Fitting a nanobody to the helical face of DA05R1

The site on the designed protein DA05R1 poses a mixed chemical problem. Its helices display aromatic and aliphatic side chains among glutamates, lysines and arginines, so a binder has to cover nonpolar surface while leaving the neighboring charges paired or exposed to water.

The target sequence: ADENIAKFEKAYKKAEELNQGELMGRALYNIGLEKNKMGKAREAAEYFFRAAIVFYKEHDTDGLRRAAKSLKEAITAIPEEEGRKEAKEMAKKAEEWLQAEQNN

The starting nanobody: QVQLVESGGGLVQAGGSLRLSCAASGSISLYLRVGWYRQAPGKQRELVAAIDAFGSITYADSVKGRFTLSRDNAKNTVYLQMNSLKPEDTAVYYCNVDDVDDYWGQGTQVTVSS

Backbone model:
Amino acid sequence: ADENIAKFEKAYKKAEELNQGELMGRALYNIGLEKNKMGKAREAAEYFFRAAIVFYKEHDTDGLRRAAKSLKEAITAIPEEEGRKEAKEMAKKAEEWLQAEQNN
Amino acid sequence: QVQLVESGGGLVQAGGSLRLSCAASGSISLYLRVGWYRQAPGKQRELVAAIDAFGSITYADSVKGRFTLSRDNAKNTVYLQMNSLKPEDTAVYYCNVDDVDDYWGQGTQVTVSS
């Protein structure tokens, strides 16, 4: 899991150098998946949200949909004291972005 | 929409210290990048220090070892501790958040006298 996260961080930075926004979003999304596997649901939600930001900026509706879904699914595993309310706000924003893309 | 409010600038003698604060209206831990830039008269705006999406901090070579970037997620605030200040550090310092849009503070003047 830690090895995979380091690989995805490297991929993100490479994609950023090459201005490849969709690959940046995919890297963040994959880190979110790894954090979920480690039981770090709050961190997973944060990475899914960051992926949603990138996918929205790139107009990658399929990526945004996946990130928003995974973010919503992560919420139930977040202890209340670890910011479940903030994660619900993240999910609401990602859903709003998804709706904006679908209406255009 | 993110609003950013900088504070802590001012006039200080060379060798002195200042601490800049940037309070955000939203959670700073969720941004792709948050940090400080500066612009001296007649020069282009340059990166001073930033925290990326992975929590790694990058410093400009000219400030490394003297400036420390930190954040307080509970207060949605990022801090720049500036020690061993030099006249060359004189500039307007801007807080910046990279999100869906780029958000910039109004800027705070730092003046370091000889």
């Amino acid at each position: 899991a830690d090895e995979n996260i380091a690989k995805f961080e490297k991929a993100y930075k490479k994609a950023e150098e090459l201005n490849q926004g969709e690959l940046m979003g995919r890297a963040l999304y994959n880190i979110g998946l790894e954090k979920n596997k480690m039981g770090k649901a709050r961190e997973a939600a944060e990475y899914f949200f960051r992926a949603a930001i990138v996918f929205y900026k790139e107009h990658d509706t399929d990526g945004l949909r996946r990130a928003a879904k995974s973010l919503k699914e992560a919420i139930t595993a977040i202890p209340e004291e670890e910011g479940r309310k903030e994660a619900k706000e993240m999910a609401k924003k990602a859903e709003e972005w998804l709706q904006a893309e679908q209406n255009n | 929409q993110v609003q950013l409010v900088e504070s802590g600038g001012g006039l200080v003698q060379a060798g002195g210290s200042l601490r800049l604060s940037c309070a955000a209206s939203g959670s700073i831990s969720l941004y792709l990048r948050v940090g400080w830039y500066r612009q001296a008269p007649g020069k282009q705006r340059e990166l001073v220090a930033a925290i990326d999406a992975f929590g790694s901090i990058t410093y400009a070579d000219s400030v490394k070892g003297r400036f420390t970037l930190s954040r307080d997620n509970a207060k949605n605030t990022v801090y720049l501790q500036m020690n061993s200040l030099k006249p060359e550090d004189t500039a307007v310092y801007y807080c910046n958040v990279d999100d869906v849009d780029d958000y910039w503070g109004q800027g705070t003047q730092v003046t370091v006298s000889s």

Every structure here is modeled, and every verdict on binding is a prediction rather than a measurement. Numbering runs sequentially along each chain, without an antibody scheme.

In the nanobody's CDR1, Leu30 and Leu32 supply nonpolar packing, and Arg33 forms a salt bridge with target Glu16. In CDR2, Phe54 sits among aromatic, aliphatic and charged target side chains. In CDR3, Asp98 pairs with target Lys57, and Val100 rests against target Tyr56 and Trp97. This design is the initial running best, and each variant is built on and compared with the running best of the moment.

Leu30His/Ala53Asp is predicted to be strongly deleterious. Binder Leu30 originally lies against target Glu46, Phe49 and Met90, while Ala53 in CDR2 has a backbone hydrogen bond to target Arg50. Both replacements add polarity, but the variant cannot be placed reliably on the target, and this pair alone does not show which is responsible.

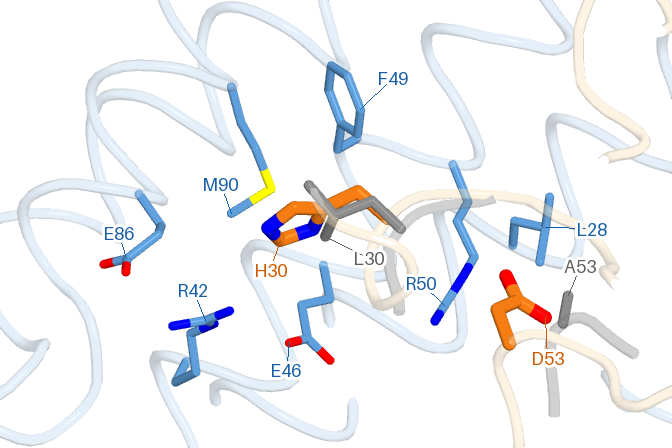
Leu30His/Ala53Asp laid onto the earlier pose, with old side chains gray, new ones orange and target residues, including Phe49 and Arg50, blue. In every panel, a dashed line is a polar contact in that particular model; a bond that most other predictions lack is treated as absent in the text.

Ala53Trp is computed to be unfavorable. A methyl group becomes a bulky indole where the binder's loop is close enough to hydrogen bond with target Arg50. Crowding is a reasonable inference, although there is no trustworthy pose to confirm it.

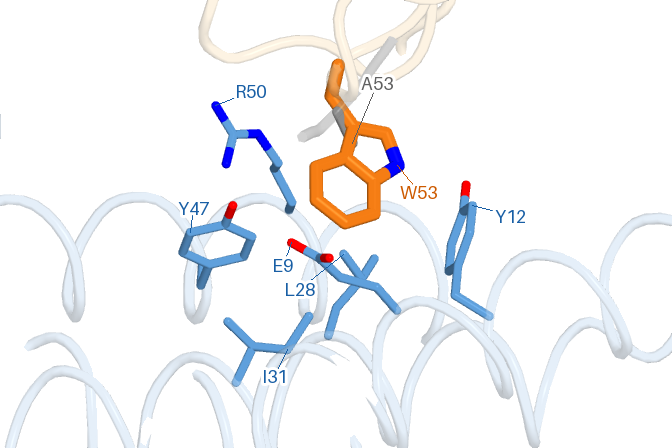
Ala53Trp with target Tyr12, Tyr47 and Arg50.

For Leu32Trp/Phe54Tyr, the prediction is strongly deleterious. Binder Leu32 normally meets target Arg50, Ile53 and Val54, and binder Phe54 nestles among target Glu9, Tyr12, Lys13, Leu28, Ile31 and Tyr47. Both side chains grow and may overfill their spaces, but their new contacts are uncertain.

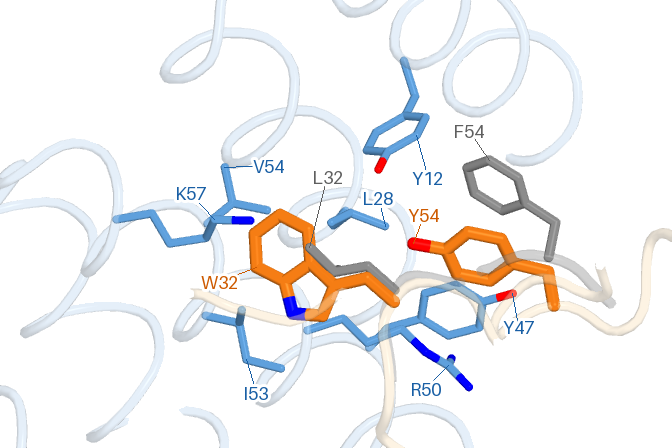
Leu32Trp/Phe54Tyr on the earlier pose, with target Tyr12, Tyr47, Ile53 and Val54.

Leu30Pro/Phe54Tyr is computed to be highly unfavorable. Proline constrains the CDR1 backbone and gives up leucine's reach toward target Phe49 and Met90, while tyrosine brings a hydroxyl toward a partly nonpolar patch. Either could hurt, and no dependable binding mode emerges.

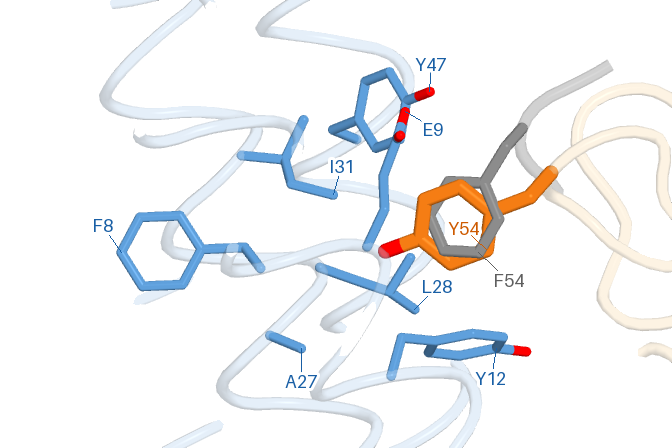
The Phe54Tyr replacement with target Tyr12, Leu28, Ile31 and Tyr47.

Ser29Thr/Phe54Trp has a large deleterious effect in the prediction. Binder Ser29 starts with a backbone hydrogen bond to target Arg50, and threonine adds only a methyl. The larger ring at binder position 54 is the more drastic change, but the pose is unresolved and the two effects cannot be separated here.

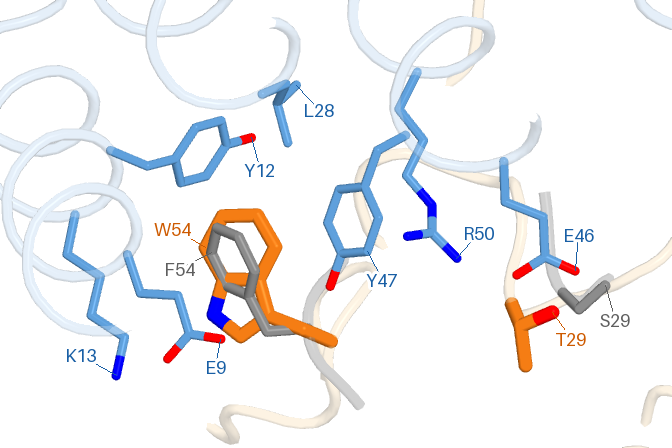
Ser29Thr/Phe54Trp with target Tyr12, Glu46, Tyr47 and Arg50.

With Leu30Trp/Ala53Trp, the computed result is very unfavorable. Indoles replace both the leucine against target Phe49 and the alanine beside target Arg50, and the new contacts cannot be assigned. Ala53Trp alone costs less, which suggests that tryptophan at binder position 30 adds to the penalty.

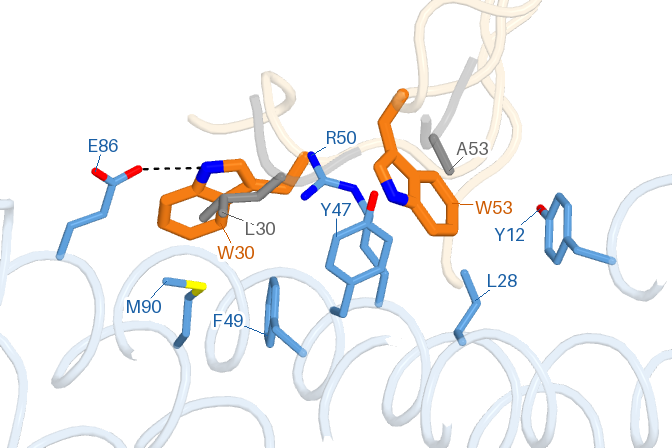
Leu30Trp/Ala53Trp with target Tyr47, Phe49, Arg50 and Met90.

Leu32Pro is predicted to be severely deleterious. Proline probably cannot reproduce leucine's coverage of target Arg50, Ile53 and Val54, and it also removes a backbone NH and may bend CDR1. The model is too uncertain to distinguish lost packing from a distorted loop.

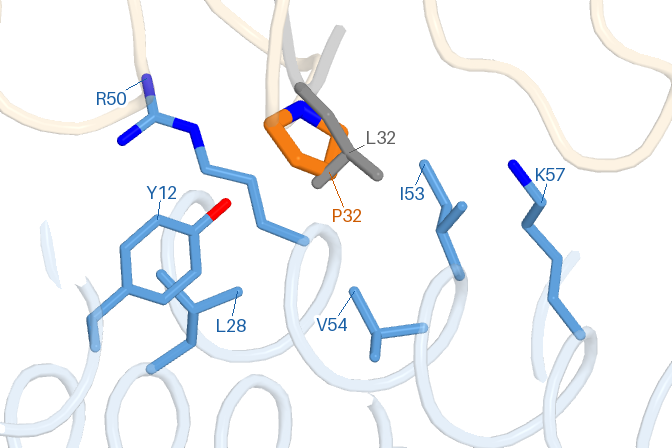
Leu32Pro with target Arg50, Ile53 and Val54.

Tyr31Glu/Leu32Tyr is computed to be strongly unfavorable. Binder Tyr31 only grazes target Arg50. A glutamate could in principle pair with that arginine, but no credible pose supports this, and the rigid tyrosine ring may fit poorly where leucine meets target Ile53 and Val54.

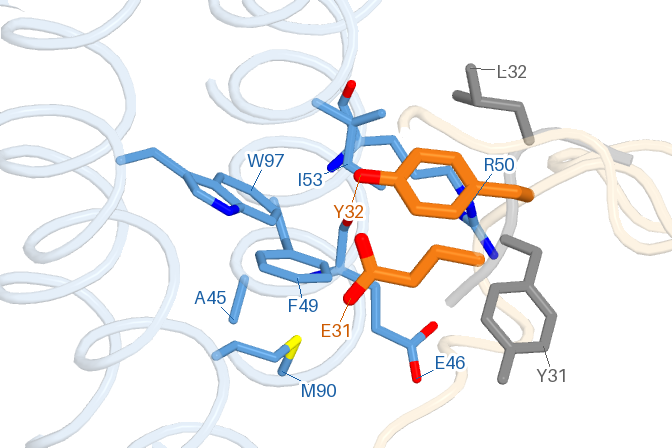
Tyr31Glu/Leu32Tyr on the earlier pose, with target Phe49, Arg50 and Ile53.

The prediction for Asp52Pro is highly deleterious. Binder Asp52 makes only glancing contact with target Lys13, so its contacts do not explain the loss. Proline may reshape the CDR2 turn that presents Phe54, though the variant's placement is unknown.

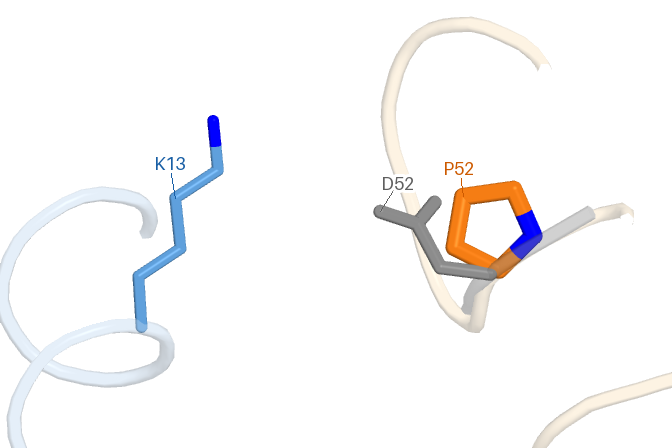
Asp52Pro with target Lys13.

Leu30Asn is computed to be very unfavorable. Asparagine branches like leucine but ends in a small, strongly hydrated amide. It probably offers too little packing surface to target Phe49 and Met90, an inference drawn from the old contacts because the new ones are unreliable.

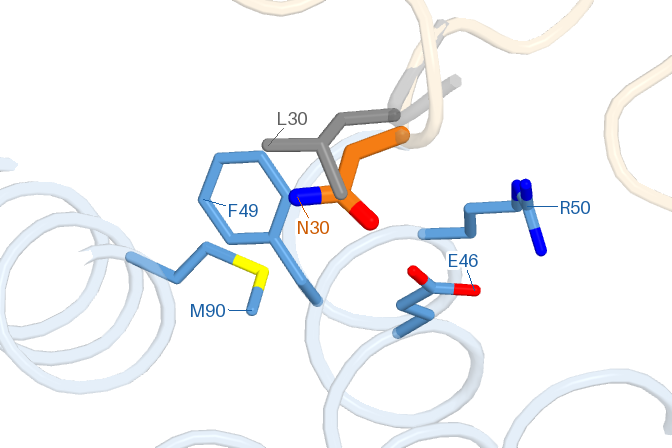
Leu30Asn on the earlier pose, with target Glu46, Phe49 and Met90.

Tyr31Thr/Leu32Ala is predicted to be strongly deleterious. Both binder side chains shrink, and the model settles on no clear arrangement. Alanine would leave target Ile53 and Val54 less covered, although losing the neighboring tyrosine may also matter.

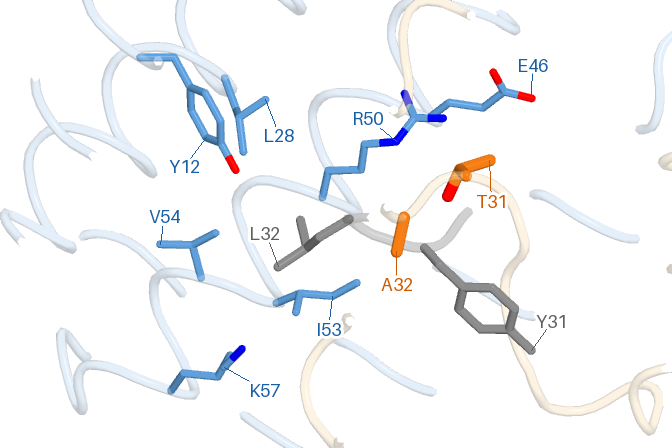
Tyr31Thr/Leu32Ala on the earlier pose, with target Arg50, Ile53 and Val54.

For Tyr31Glu/Phe54Ala, the computed effect is large and unfavorable. Alanine removes the ring that lies against target Tyr12, Leu28, Ile31 and Tyr47. That seems costlier than losing a light touch on target Arg50, but neither replacement is isolated and no firm pose is available.

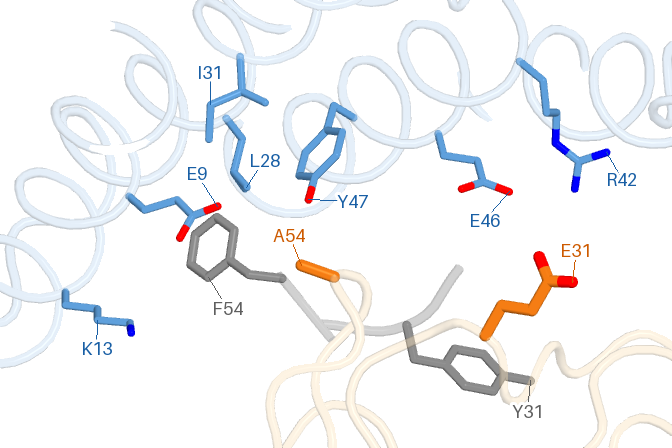
Tyr31Glu/Phe54Ala on the earlier pose, with target Leu28, Ile31, Glu46 and Tyr47.

Leu30Asp/Phe54Val is predicted to be severely deleterious. In the original geometry, aspartate would put a negative charge beside target Glu46, and valine would fill only part of the phenylalanine's space. Both explanations are tentative, since this complex cannot be modeled with confidence.

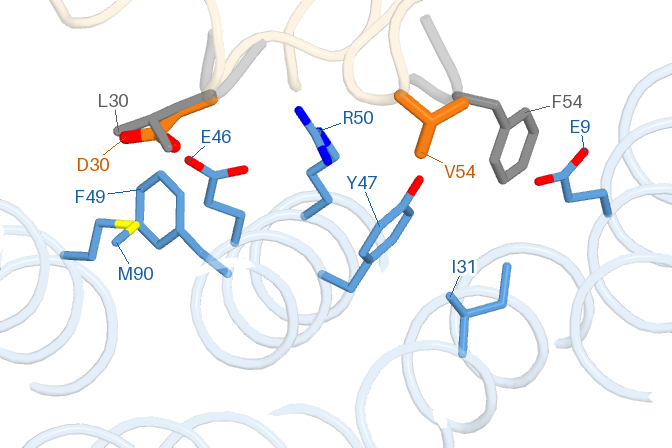
Leu30Asp/Phe54Val on the earlier pose, with target Glu46, Tyr47 and Phe49.

Leu30His is predicted to be about neutral and is not carried forward. Histidine keeps leucine's contacts with target Glu46, Phe49 and Met90, and binder Val100 picks up target Ile53. The flat ring apparently provides packing that asparagine cannot. This also points to Ala53Asp, alone or in combination, as the problem in the first variant.

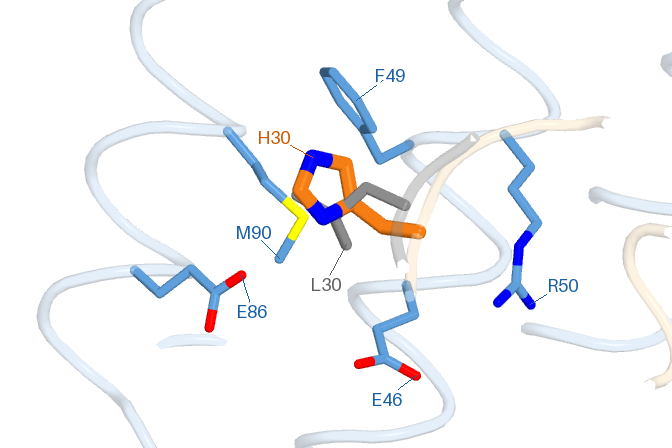
Leu30His with target Glu46, Phe49 and Met90.

Tyr31Asn/Ala53Arg is computed to be highly unfavorable. Both original binder residues lie by target Arg50, and the new contacts are undetermined. Arginine could bring crowding and charge repulsion, consistent with binder position 53 preferring a small residue, but the asparagine may contribute too.

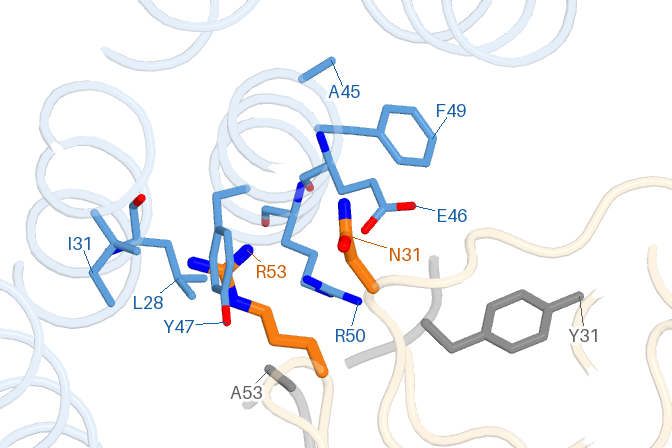
Tyr31Asn/Ala53Arg on the earlier pose, with target Glu46, Tyr47 and Arg50.

With Ser29Asp/Arg33Lys, the prediction is strongly deleterious. Lysine keeps the charge that pairs with target Glu16 but has less reach and lacks arginine's forked hydrogen bonding group. Aspartate adds a charge where serine has its backbone bond to target Arg50. Without a convincing pose, the cause stays open.

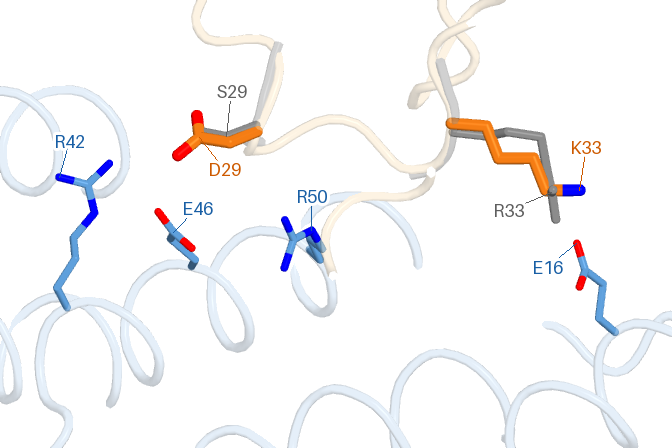
Ser29Asp/Arg33Lys on the earlier pose, with target Glu16, Glu46 and Arg50.

Ser29Thr/Asp99Arg is computed to be favorable and becomes the running best. Binder Thr29 keeps the backbone hydrogen bond to target Arg50. In CDR3, Arg99 keeps aspartate's backbone bond to target Lys57 and adds packing against target Phe49 and Ile53. Arginine's long hydrocarbon stem can cover surface that aspartate cannot reach, which plausibly explains the gain, though neither replacement is tested alone. Threonine's acceptance here also makes Phe54Trp the likelier culprit in their earlier pairing.

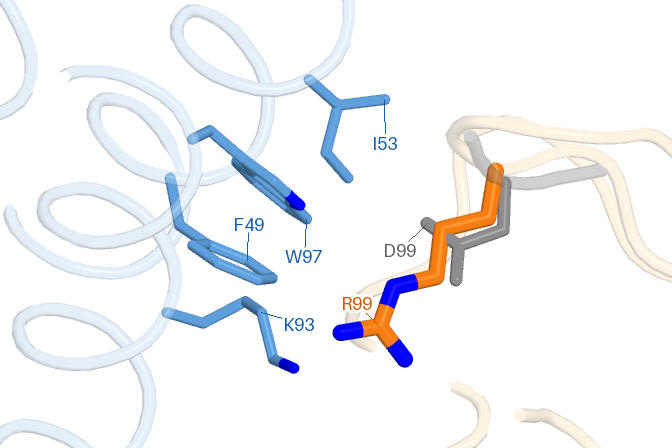
The Asp99Arg replacement with target Phe49, Ile53, Lys93 and Trp97.

Leu30Ile is predicted to be strongly beneficial and is kept along with Thr29 and Arg99. Isoleucine retains the contacts with target Glu46, Phe49 and Met90 and adds target Arg50. Binder Ile28 now lies against target Phe49, Glu89 and Met90, while binder Thr29 loses its backbone bond to Arg50. Leucine and isoleucine are isomers, so shape is the likely cause: branching closer to the backbone may settle CDR1 in a way that brings a neighboring nonpolar residue into the interface.

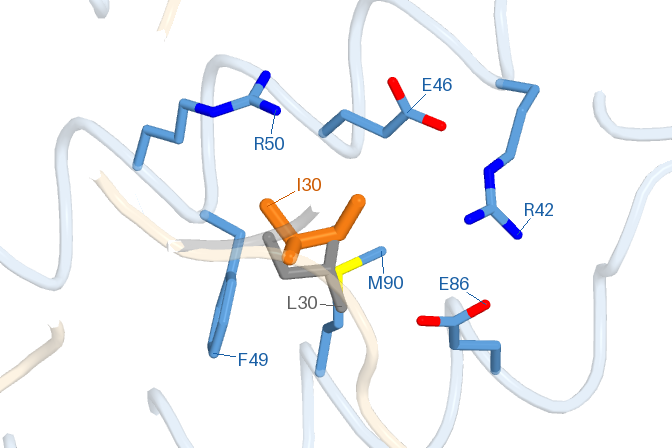
Leu30Ile with target Glu46, Phe49, Arg50 and Met90.

The best design overall is Ser29Thr/Leu30Ile/Asp99Arg, which has a confidently modeled interface and is predicted to bind far better than the start.

Its sequence: QVQLVESGGGLVQAGGSLRLSCAASGSITIYLRVGWYRQAPGKQRELVAAIDAFGSITYADSVKGRFTLSRDNAKNTVYLQMNSLKPEDTAVYYCNVDRVDDYWGQGTQVTVSS

In this complex, binder Thr29 rests against target Glu86 and hydrogen bonds to it. Binder Tyr31 has a backbone hydrogen bond to target Arg50, and binder Ala53 has one to target Tyr47. Binder Arg99 still meets target Ile53 and Lys57, though no longer Phe49.

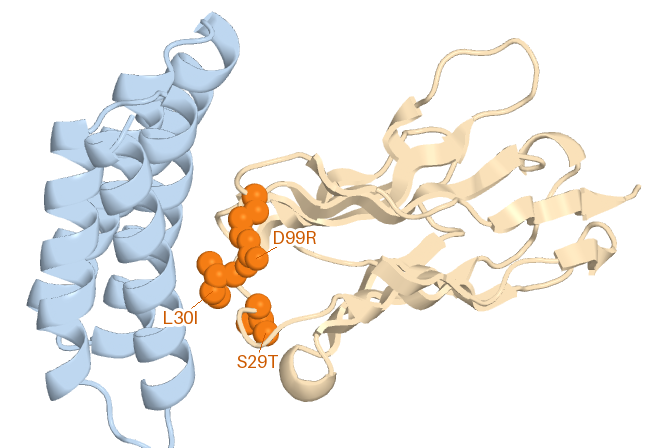
The whole final complex, with the target pale blue, the binder pale orange and the side chains of Ser29Thr/Leu30Ile/Asp99Arg as orange spheres.

For this target, the predictions favor closely fitted nonpolar packing flanked by salt bridges. The target patch around Phe49 and Met90 is best served by isoleucine at binder position 30, supported by Ile28. Histidine at 30 roughly matches leucine, while asparagine fares badly. Binder Leu32 covers target Ile53 and Val54, binder Phe54 fills the site around target Tyr12 and Tyr47, and binder Val100 meets target Tyr56 and Trp97. The favored design keeps Arg33 and Asp98 opposite target Glu16 and Lys57, and gains from Thr29 and the long Arg99 as a pair.

The predictions argue against proline at binder positions 32 and 52, and against bulk, and probably charge, at 53. Every variant that alters binder Tyr31, Leu32 or Phe54 is computed to be much worse, although 31 and 54 change only alongside other positions. The largest predicted gain comes from adjusting the shape of a side chain while keeping its size and chemistry.